Side-chain changes in a nanobody against an XRE family transcriptional regulator

The target is an XRE family transcriptional regulator from Pseudomonadota, or possibly one domain of it: MSAPLKGPNPKAKLVSLRDVLAYNVRAQRVARALSQEELGFAAGLDRTFISQVERARVNVSIDNIERIAVALDVDPAQLFLRP

The starting binder is a 126-residue nanobody (VHH): AVQLQASGGGFVQPGGSLRLSCAASGFSFRYSTMGWFRQAPGKEREFVSAIQVIYDELYYADSVKGRFTISRDNSKNTVYLQMNSLRAEDTATYYCARIPAFKLRAIYEPRSADVWGQGTQVTVSS

Predicted structure:
């Protein structure tokens, strides 16, 4: 059994758009009990890329944002709502 | 609440046609994957067809290819199954389902679905 899934830090300062995306992707993934590997598989992206998205360390193309949203079964607009 | 409402079943002669509808609510329909499964008496539930809605990516069981067409209407949050050239072996209860995107490799398995609608009966008989 893998380690428990950890949601995003509710006190994180969300300065950039990458910060907002990182927060929401992690929140949505954990809410669905998905590992980063499982989300990557569903989106056609490797786990390392998902990890970098969730750490706000990578530029994410519009197409990859859509792939992630589809993999989470959510409207991509939800990934940009500030908590 | 997440709900799927299937309708459109009925009695039809072999060679006839029916159109099933599945209205969805309570989730983002456009970014979901929707499917149809069926279960005949004494048999296991089996995959029929699915659509990954935003990409219009279509999936069919071999037994229905060329006869059944899955489609959707985003404005009504509704998936359709047009069933043509119906045969006696198509007699079953048809179920609309939602399939999480990470389960797409297991799309043929009923356990891949996380939400089920009520069934609608299709009977093909002389």
């Amino acid at each position: 059994m893998s380690a428990p899934l950890k949601g995003p830090n509710p006190k994180a300062k969300l300065v950039s758009l990458r910060d907002v995306l990182a927060y929401n992707v992690r929140a949505q993934r954990v809410a669905r009990a998905l590992s980063q590997e499982e989300l990557g598989f569903a989106a056609g992206l490797d786990r390392t890329f998902i990890s970098q998205v969730e750490r706000a360390r990578v530029n994410v193309s519009i197409d990859n944002i859509e792939r992630i949203a589809v993999a989470l079964d959510v409207d991509p607009a939800q990934l940009f709502l500030r908590p | 609440a997440v709900q799927l409402q299937a309708s459109g079943g009925g009695f039809v002669q072999p060679g006839g046609s029916l159109r099933l509808s599945c209205a969805a609510s309570g989730f983002s329909f456009r970014y979901s994957t929707m499917g149809w499964f069926r279960q005949a008496p004494g048999k296991e539930r089996e995959f029929v067809s699915a659509i990954q809605v935003i990409y219009d990516e279509l999936y069919y069981a071999d037994s229905v290819k060329g006869r059944f067409t899955i489609s959707r209407d985003n404005s009504k949050n509704t998936v359709y199954l047009q069933m043509n050239s119906l045969r006696a072996e198509d007699t079953a209860t048809y179920y609309c389902a939602r399939i999480p995107a990470f389960k797409l490799r297991a799309i043929y398995e009923p356990r891949s679905a996380d939400v089920w609608g009520q069934g609608t009966q299709v009977t093909v008989s002389s």

Numbering runs sequentially along each chain and follows no antibody scheme. All structures and outcomes here are computed predictions, plausible but not verified by measurement.

The site combines target residues in helices, including F41, E66, V70 and A71, with loop residues L34 and D73 to P76. In the starting binder, Y31 of CDR1 lies against target V74, D75 and P76. In CDR2, Q52 and Y55 rest on target V70, while I54 meets E66. In CDR3, A101 sits against target A71 and makes a backbone hydrogen bond to D73, F102 touches L34, and R105 leans on F41. Each mutant is made from, and compared with, the best design so far, called the reference.

1. Checked in silico, Y55F in CDR2 looks like a downgrade. The tyrosine rests on target V70, and with phenylalanine the model finds no reliable placement for the binder. The two side chains differ only by a hydroxyl, which suggests that this group matters, although no hydrogen bond to the target is seen for it. The starting design remains the reference.

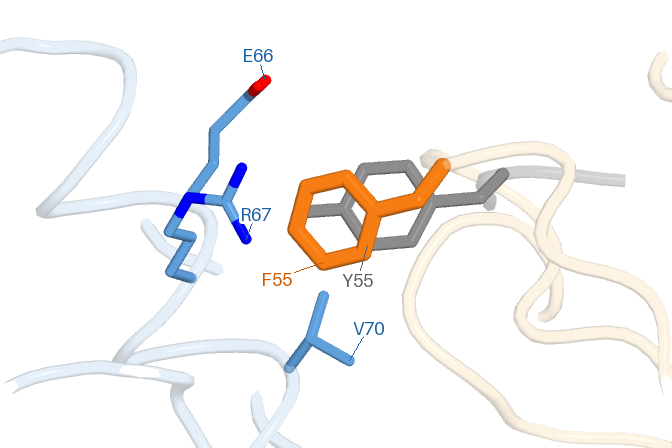
Y55F beside target E66, R67 and V70, with the old side chain in gray, the new one in orange and target residues in blue. In every panel, a dashed line is a polar contact in that particular model; some don't hold up in repeat predictions, and the text doesn't count them.

2. Basically, I54V in CDR2 pushes predicted binding neither up nor down. Isoleucine lies against target E66, whereas valine, one carbon smaller, only grazes E66 and V70. Binder Y55 picks up a contact with E66, which may offset the loss. The change is not kept.

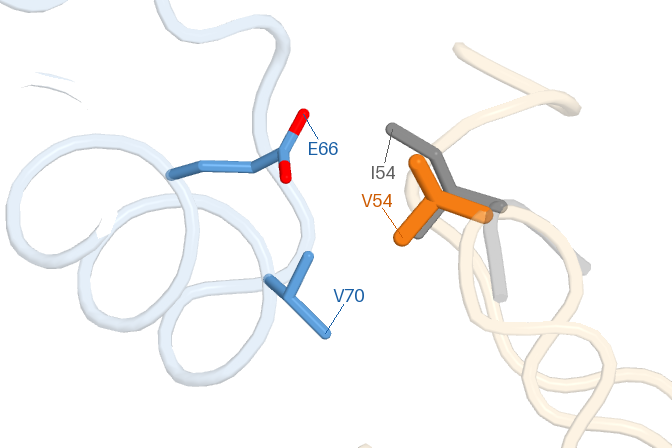
I54V beside target E66 and V70.

3. The I54R mutant's affinity is estimated to be higher than that of the reference. Where isoleucine meets only target E66, arginine lies along both E66 and V70 and forms a salt bridge with E66. Its long stem and positive tip probably suit a spot where a hydrophobic residue adjoins an acidic one. Elsewhere, binder S28 gains contact with target D75 and binder Y31 with E66, while Q52 loses its hold on V70. This mutant becomes the reference.

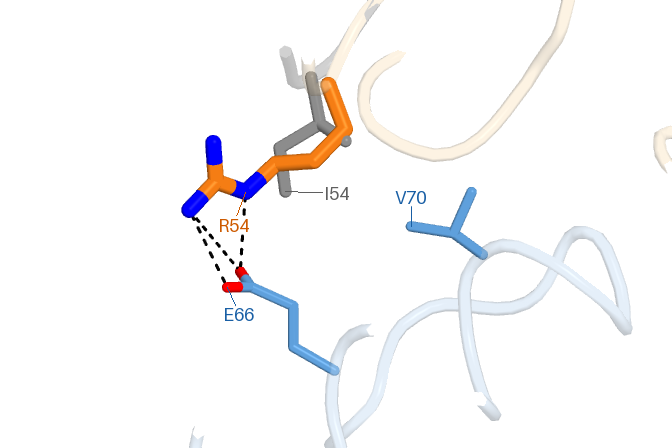
I54R with target E66 and V70.

4. A106Y, applied to CDR3, yields what is predicted to be a tighter binder. Neither alanine nor tyrosine touches the target steadily here. Binder Q52 regains target V70, and binder R105 comes away from F41. The effect may be indirect, perhaps through the shape of the loop, but the contacts do not settle it. A106Y is carried forward with I54R.

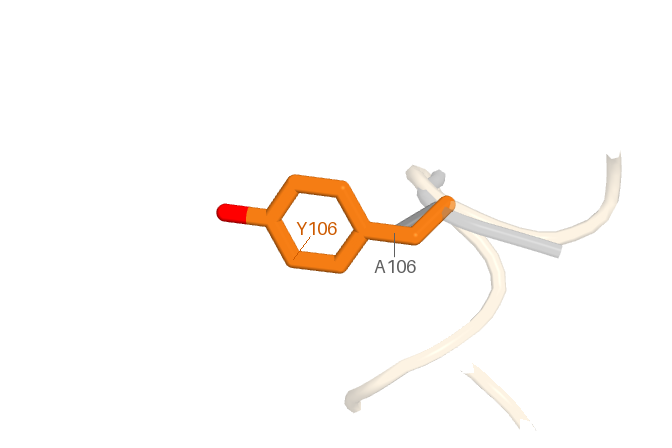
A106Y, with no target residue near enough to be drawn.

5. With Y55F made in this new reference, the modelled complex holds together less tightly. Phenylalanine touches target E66 and R67 as well as the V70 that tyrosine covers. Binder Y31 gains a hydrogen bond to E66 but loses V74, and binder A101 picks up V70. These contacts do not explain the decline, a reminder that touching more residues need not improve a design. Y55 stays.

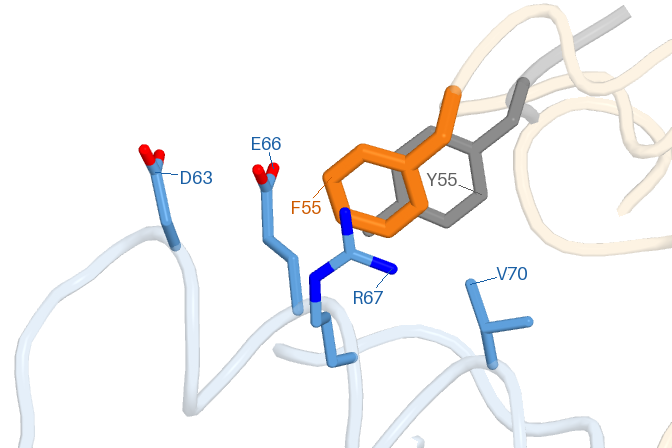
Y55F among target D63, E66, R67 and V70.

6. Tested computationally, R54V looks like a step down. Valine only brushes target E66 and V70, giving up both the packing and the salt bridge of arginine. This agrees with the earlier mutants, in which valine matches isoleucine and arginine surpasses it. The reference keeps R54.

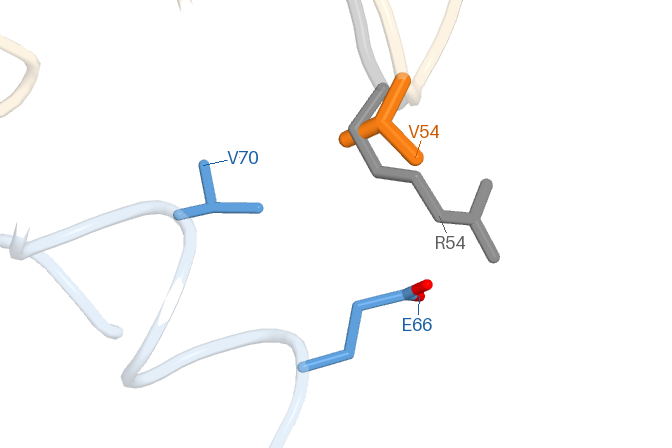
R54V beside target E66 and V70.

7. P100N in CDR3 pushes predicted binding sharply downward. The proline makes only glancing contact with target D73, yet the asparagine mutant has no dependable bound arrangement. Proline restricts the backbone, so it may hold the neighbouring binder A101 in position for its hydrogen bond to D73. P100 is retained.

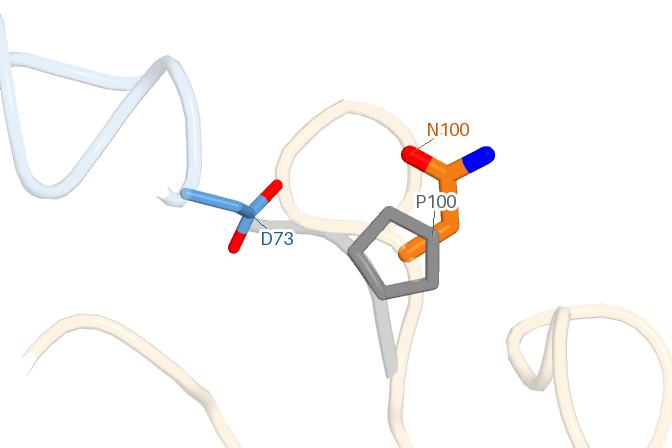
P100N laid onto the reference's pose, near target D73.

8. The affinity of the Y31T mutant is estimated to be far below that of the reference. This CDR1 tyrosine now spans target E66, V70, V74, D75 and P76, reaching from helix to loop. With threonine, the binder cannot be placed with confidence. A short, branched side chain presumably cannot cover the surface that the ring does. The change is dropped.

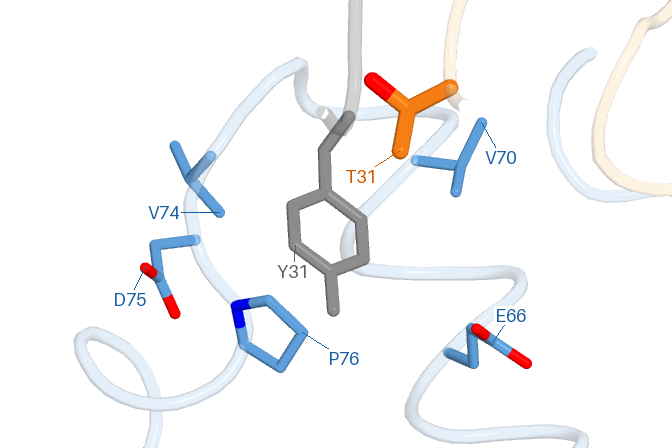
Y31T with target E66, V70, V74, D75 and P76.

9. Y31H, applied to the same reference, yields a much looser binder in the model. Tyrosine's broad contact across helix and loop gives way to an uncertain complex. Histidine keeps an aromatic ring but is smaller and more polar, so, taken with threonine, it suggests that the position needs tyrosine's size and hydrophobic face. Y31 stays.

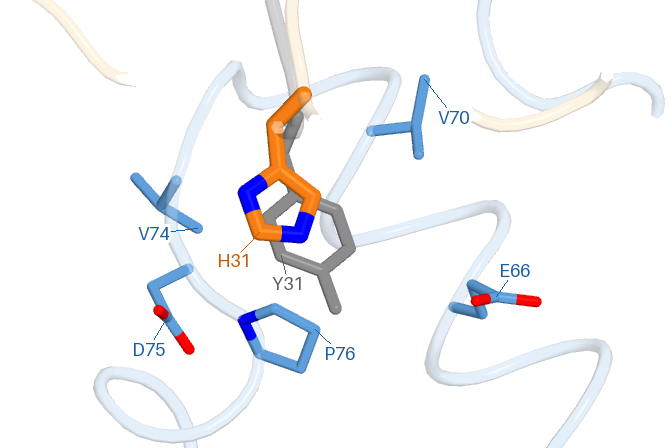
Y31H with target E66, V70, V74, D75 and P76.

10. The complex with the Y55E mutant is predicted to be much weaker than that of the reference. The ring that covers target V70 is gone, and no trustworthy binding geometry emerges. Glutamate would bring a negative charge near target D63 and E66, which may add repulsion to the loss of packing. The reference is unchanged.

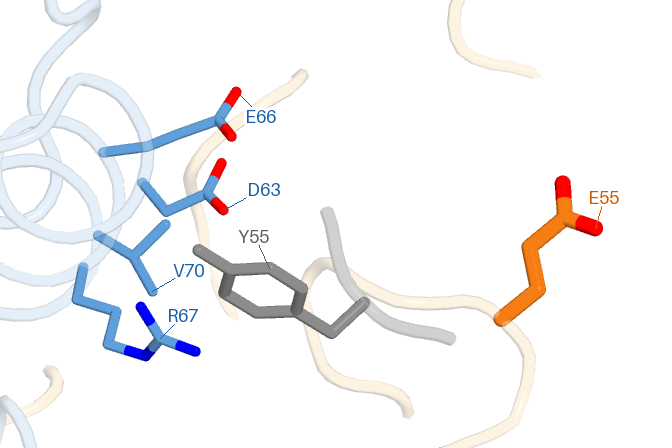
Y55E laid onto the reference's pose, with target D63, E66, R67 and V70.

11. Checked in silico, F102E in CDR3 looks like a severe downgrade. Phenylalanine leans on target L34, while the glutamate mutant finds no convincing position on the target. A carboxylate is costly to bury against leucine, and nearby target D73 could repel it. The change is not kept.

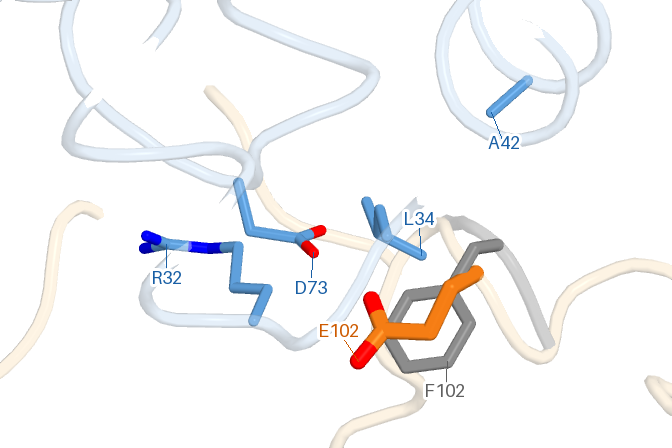
F102E laid onto the reference's pose, with target R32, L34, A42 and D73.

12. Basically, F102A pushes predicted binding upward. Alanine still reaches target L34, so that contact does not require a large ring. Together with the glutamate result, this suggests a spot that prefers a nonpolar group and accommodates a small one more easily. F102A joins I54R and A106Y in the reference.

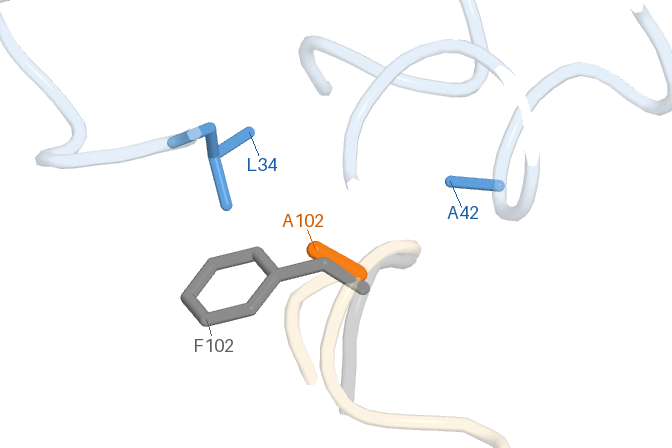
F102A beside target L34 and A42.

13. In this background, the Y55F mutant's affinity is estimated to be far lower than that of the reference. Phenylalanine keeps tyrosine's contact with target V70 and adds E66, so lost packing is not an evident cause. Removing the hydroxyl has now been unfavorable in three backgrounds, for a reason the contacts leave open. Y55 is retained.

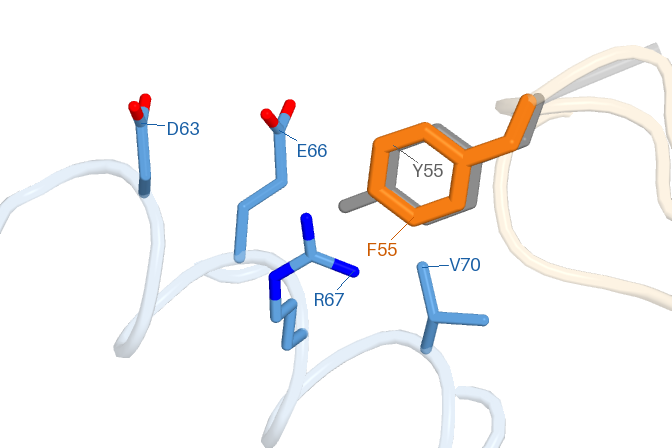
Y55F with target D63, E66, R67 and V70.

14. R54N, applied to this binder, is expected to loosen it greatly. Arginine's salt bridge to target E66 and its contact with V70 give way to a complex the model cannot define. Asparagine is short and uncharged, and it also lacks the hydrophobic character of valine, which may be why its penalty is so heavy. R54 stays.

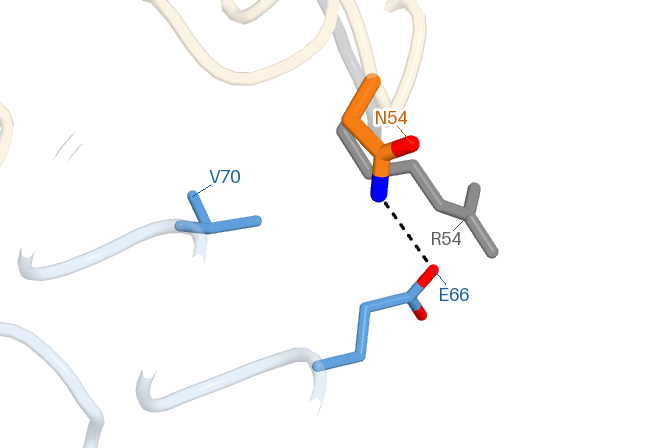
R54N beside target E66 and V70.

15. With S28H in CDR1, the complex is predicted to hold far less tightly. Serine just skims target V74 and D75, and the histidine mutant has no reliable docked position. A bulkier ring might crowd the target loop or disturb CDR1 itself, though such light contacts offer no firm explanation. The reference keeps S28.

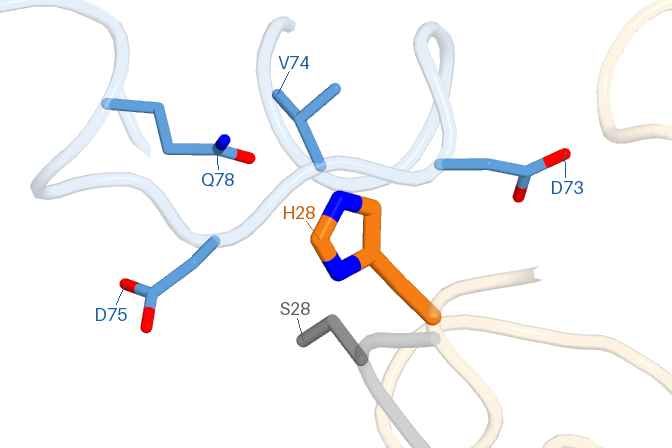
S28H with target D73, V74, D75 and Q78.

16. Checked computationally in the current reference, R54V looks like a downgrade. The salt bridge disappears again, and valine scarcely reaches target E66 and V70. Binder Y55 gains contact with E66, but this apparently cannot replace what arginine supplies. The change is dropped.

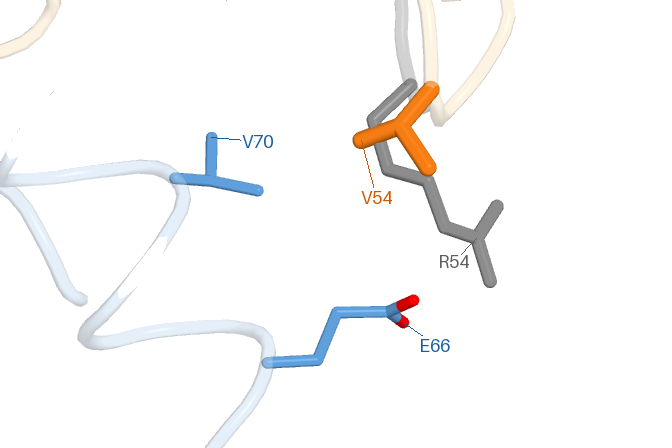
R54V with target E66 and V70.

17. Y55R drives modelled binding steeply downward. In place of tyrosine's seat on target V70, there is no well-defined complex. Arginine suits position 54 but not its neighbour, despite the acidic target residues nearby. Since both charges fare badly at 55, losing the tyrosine probably matters more than the sign of the charge. The reference stands.

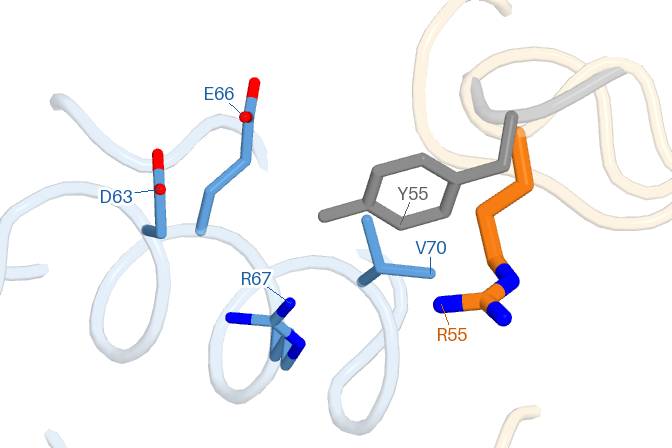
Y55R laid onto the reference's pose, with target D63, E66, R67 and V70.

18. The Q52Y mutant's affinity is estimated to be much lower than that of the reference. This CDR2 glutamine lies against target V70, and with tyrosine the binder's placement becomes uncertain. Binder R54 and Y55 already gather around V70, so there may be no room for another large, rigid side chain. Q52 is kept.

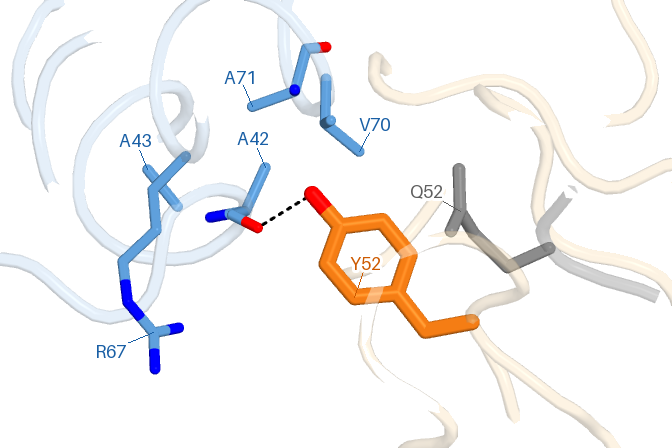
Q52Y among target A42, A43, R67, V70 and A71.

19. Y55L, applied to the reference, yields a far looser binder by prediction. Tyrosine covers target V70, whereas the leucine mutant settles into no credible arrangement. Leucine is ordinarily a good partner for valine, so hydrophobicity alone seems insufficient here. The changes at 55 together point to a need for both the ring and its hydroxyl. Y55 stays.

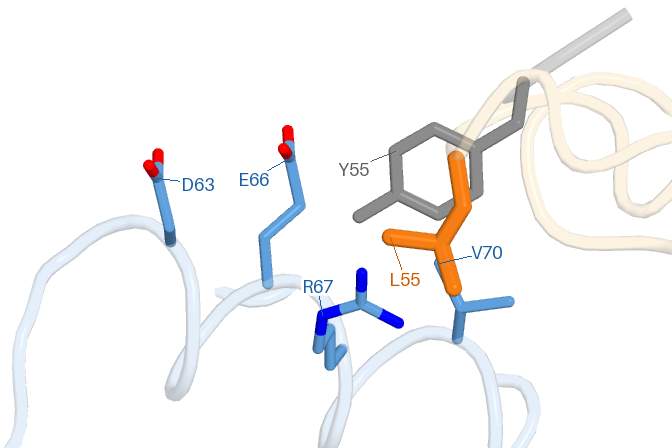
Y55L with target D63, E66, R67 and V70.

The best design overall is mutant 12, which carries I54R, F102A and A106Y: AVQLQASGGGFVQPGGSLRLSCAASGFSFRYSTMGWFRQAPGKEREFVSAIQVRYDELYYADSVKGRFTISRDNSKNTVYLQMNSLRAEDTATYYCARIPAAKLRYIYEPRSADVWGQGTQVTVSS

It is predicted to bind far better than the starting design, and its modelled interface is of moderate confidence.

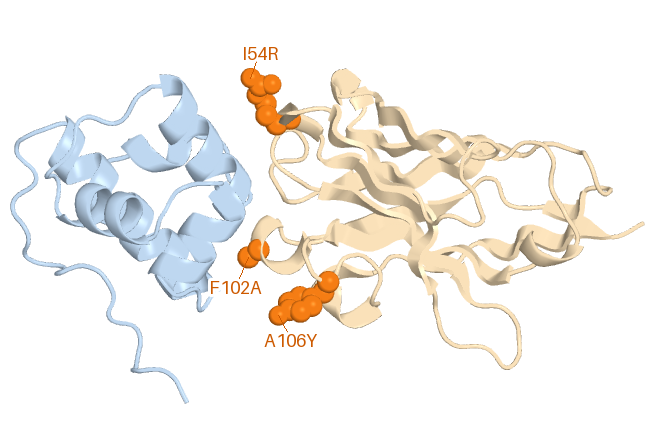
The whole final complex, with the target in pale blue, the binder in pale orange and the side chains changed by I54R, F102A and A106Y as orange spheres.

The predictions favor a binder that covers the target helix around E66 and V70 together with the loop that follows it. Binder position 31 does best with tyrosine, which in the final design reaches target E66, V74, D75 and P76. Position 54 favors arginine, long enough to lie on V70 and charged to pair with E66. Glutamine at 52 and tyrosine at 55 complete the cluster around V70. In CDR3, A101 supplies contact with target A71 and a backbone hydrogen bond to D73, and a small nonpolar side chain at 102 serves target L34. Proline at 100 and tyrosine at 106 are also favored despite little or no direct contact, possibly because they shape the loop.

The predictions argue against smaller side chains at binder position 31, short uncharged ones at 54, and every replacement tried for Y55, even phenylalanine. They also disfavor bulky rings at 28 and 52, asparagine in place of P100, and a negative charge at 102, facing target L34.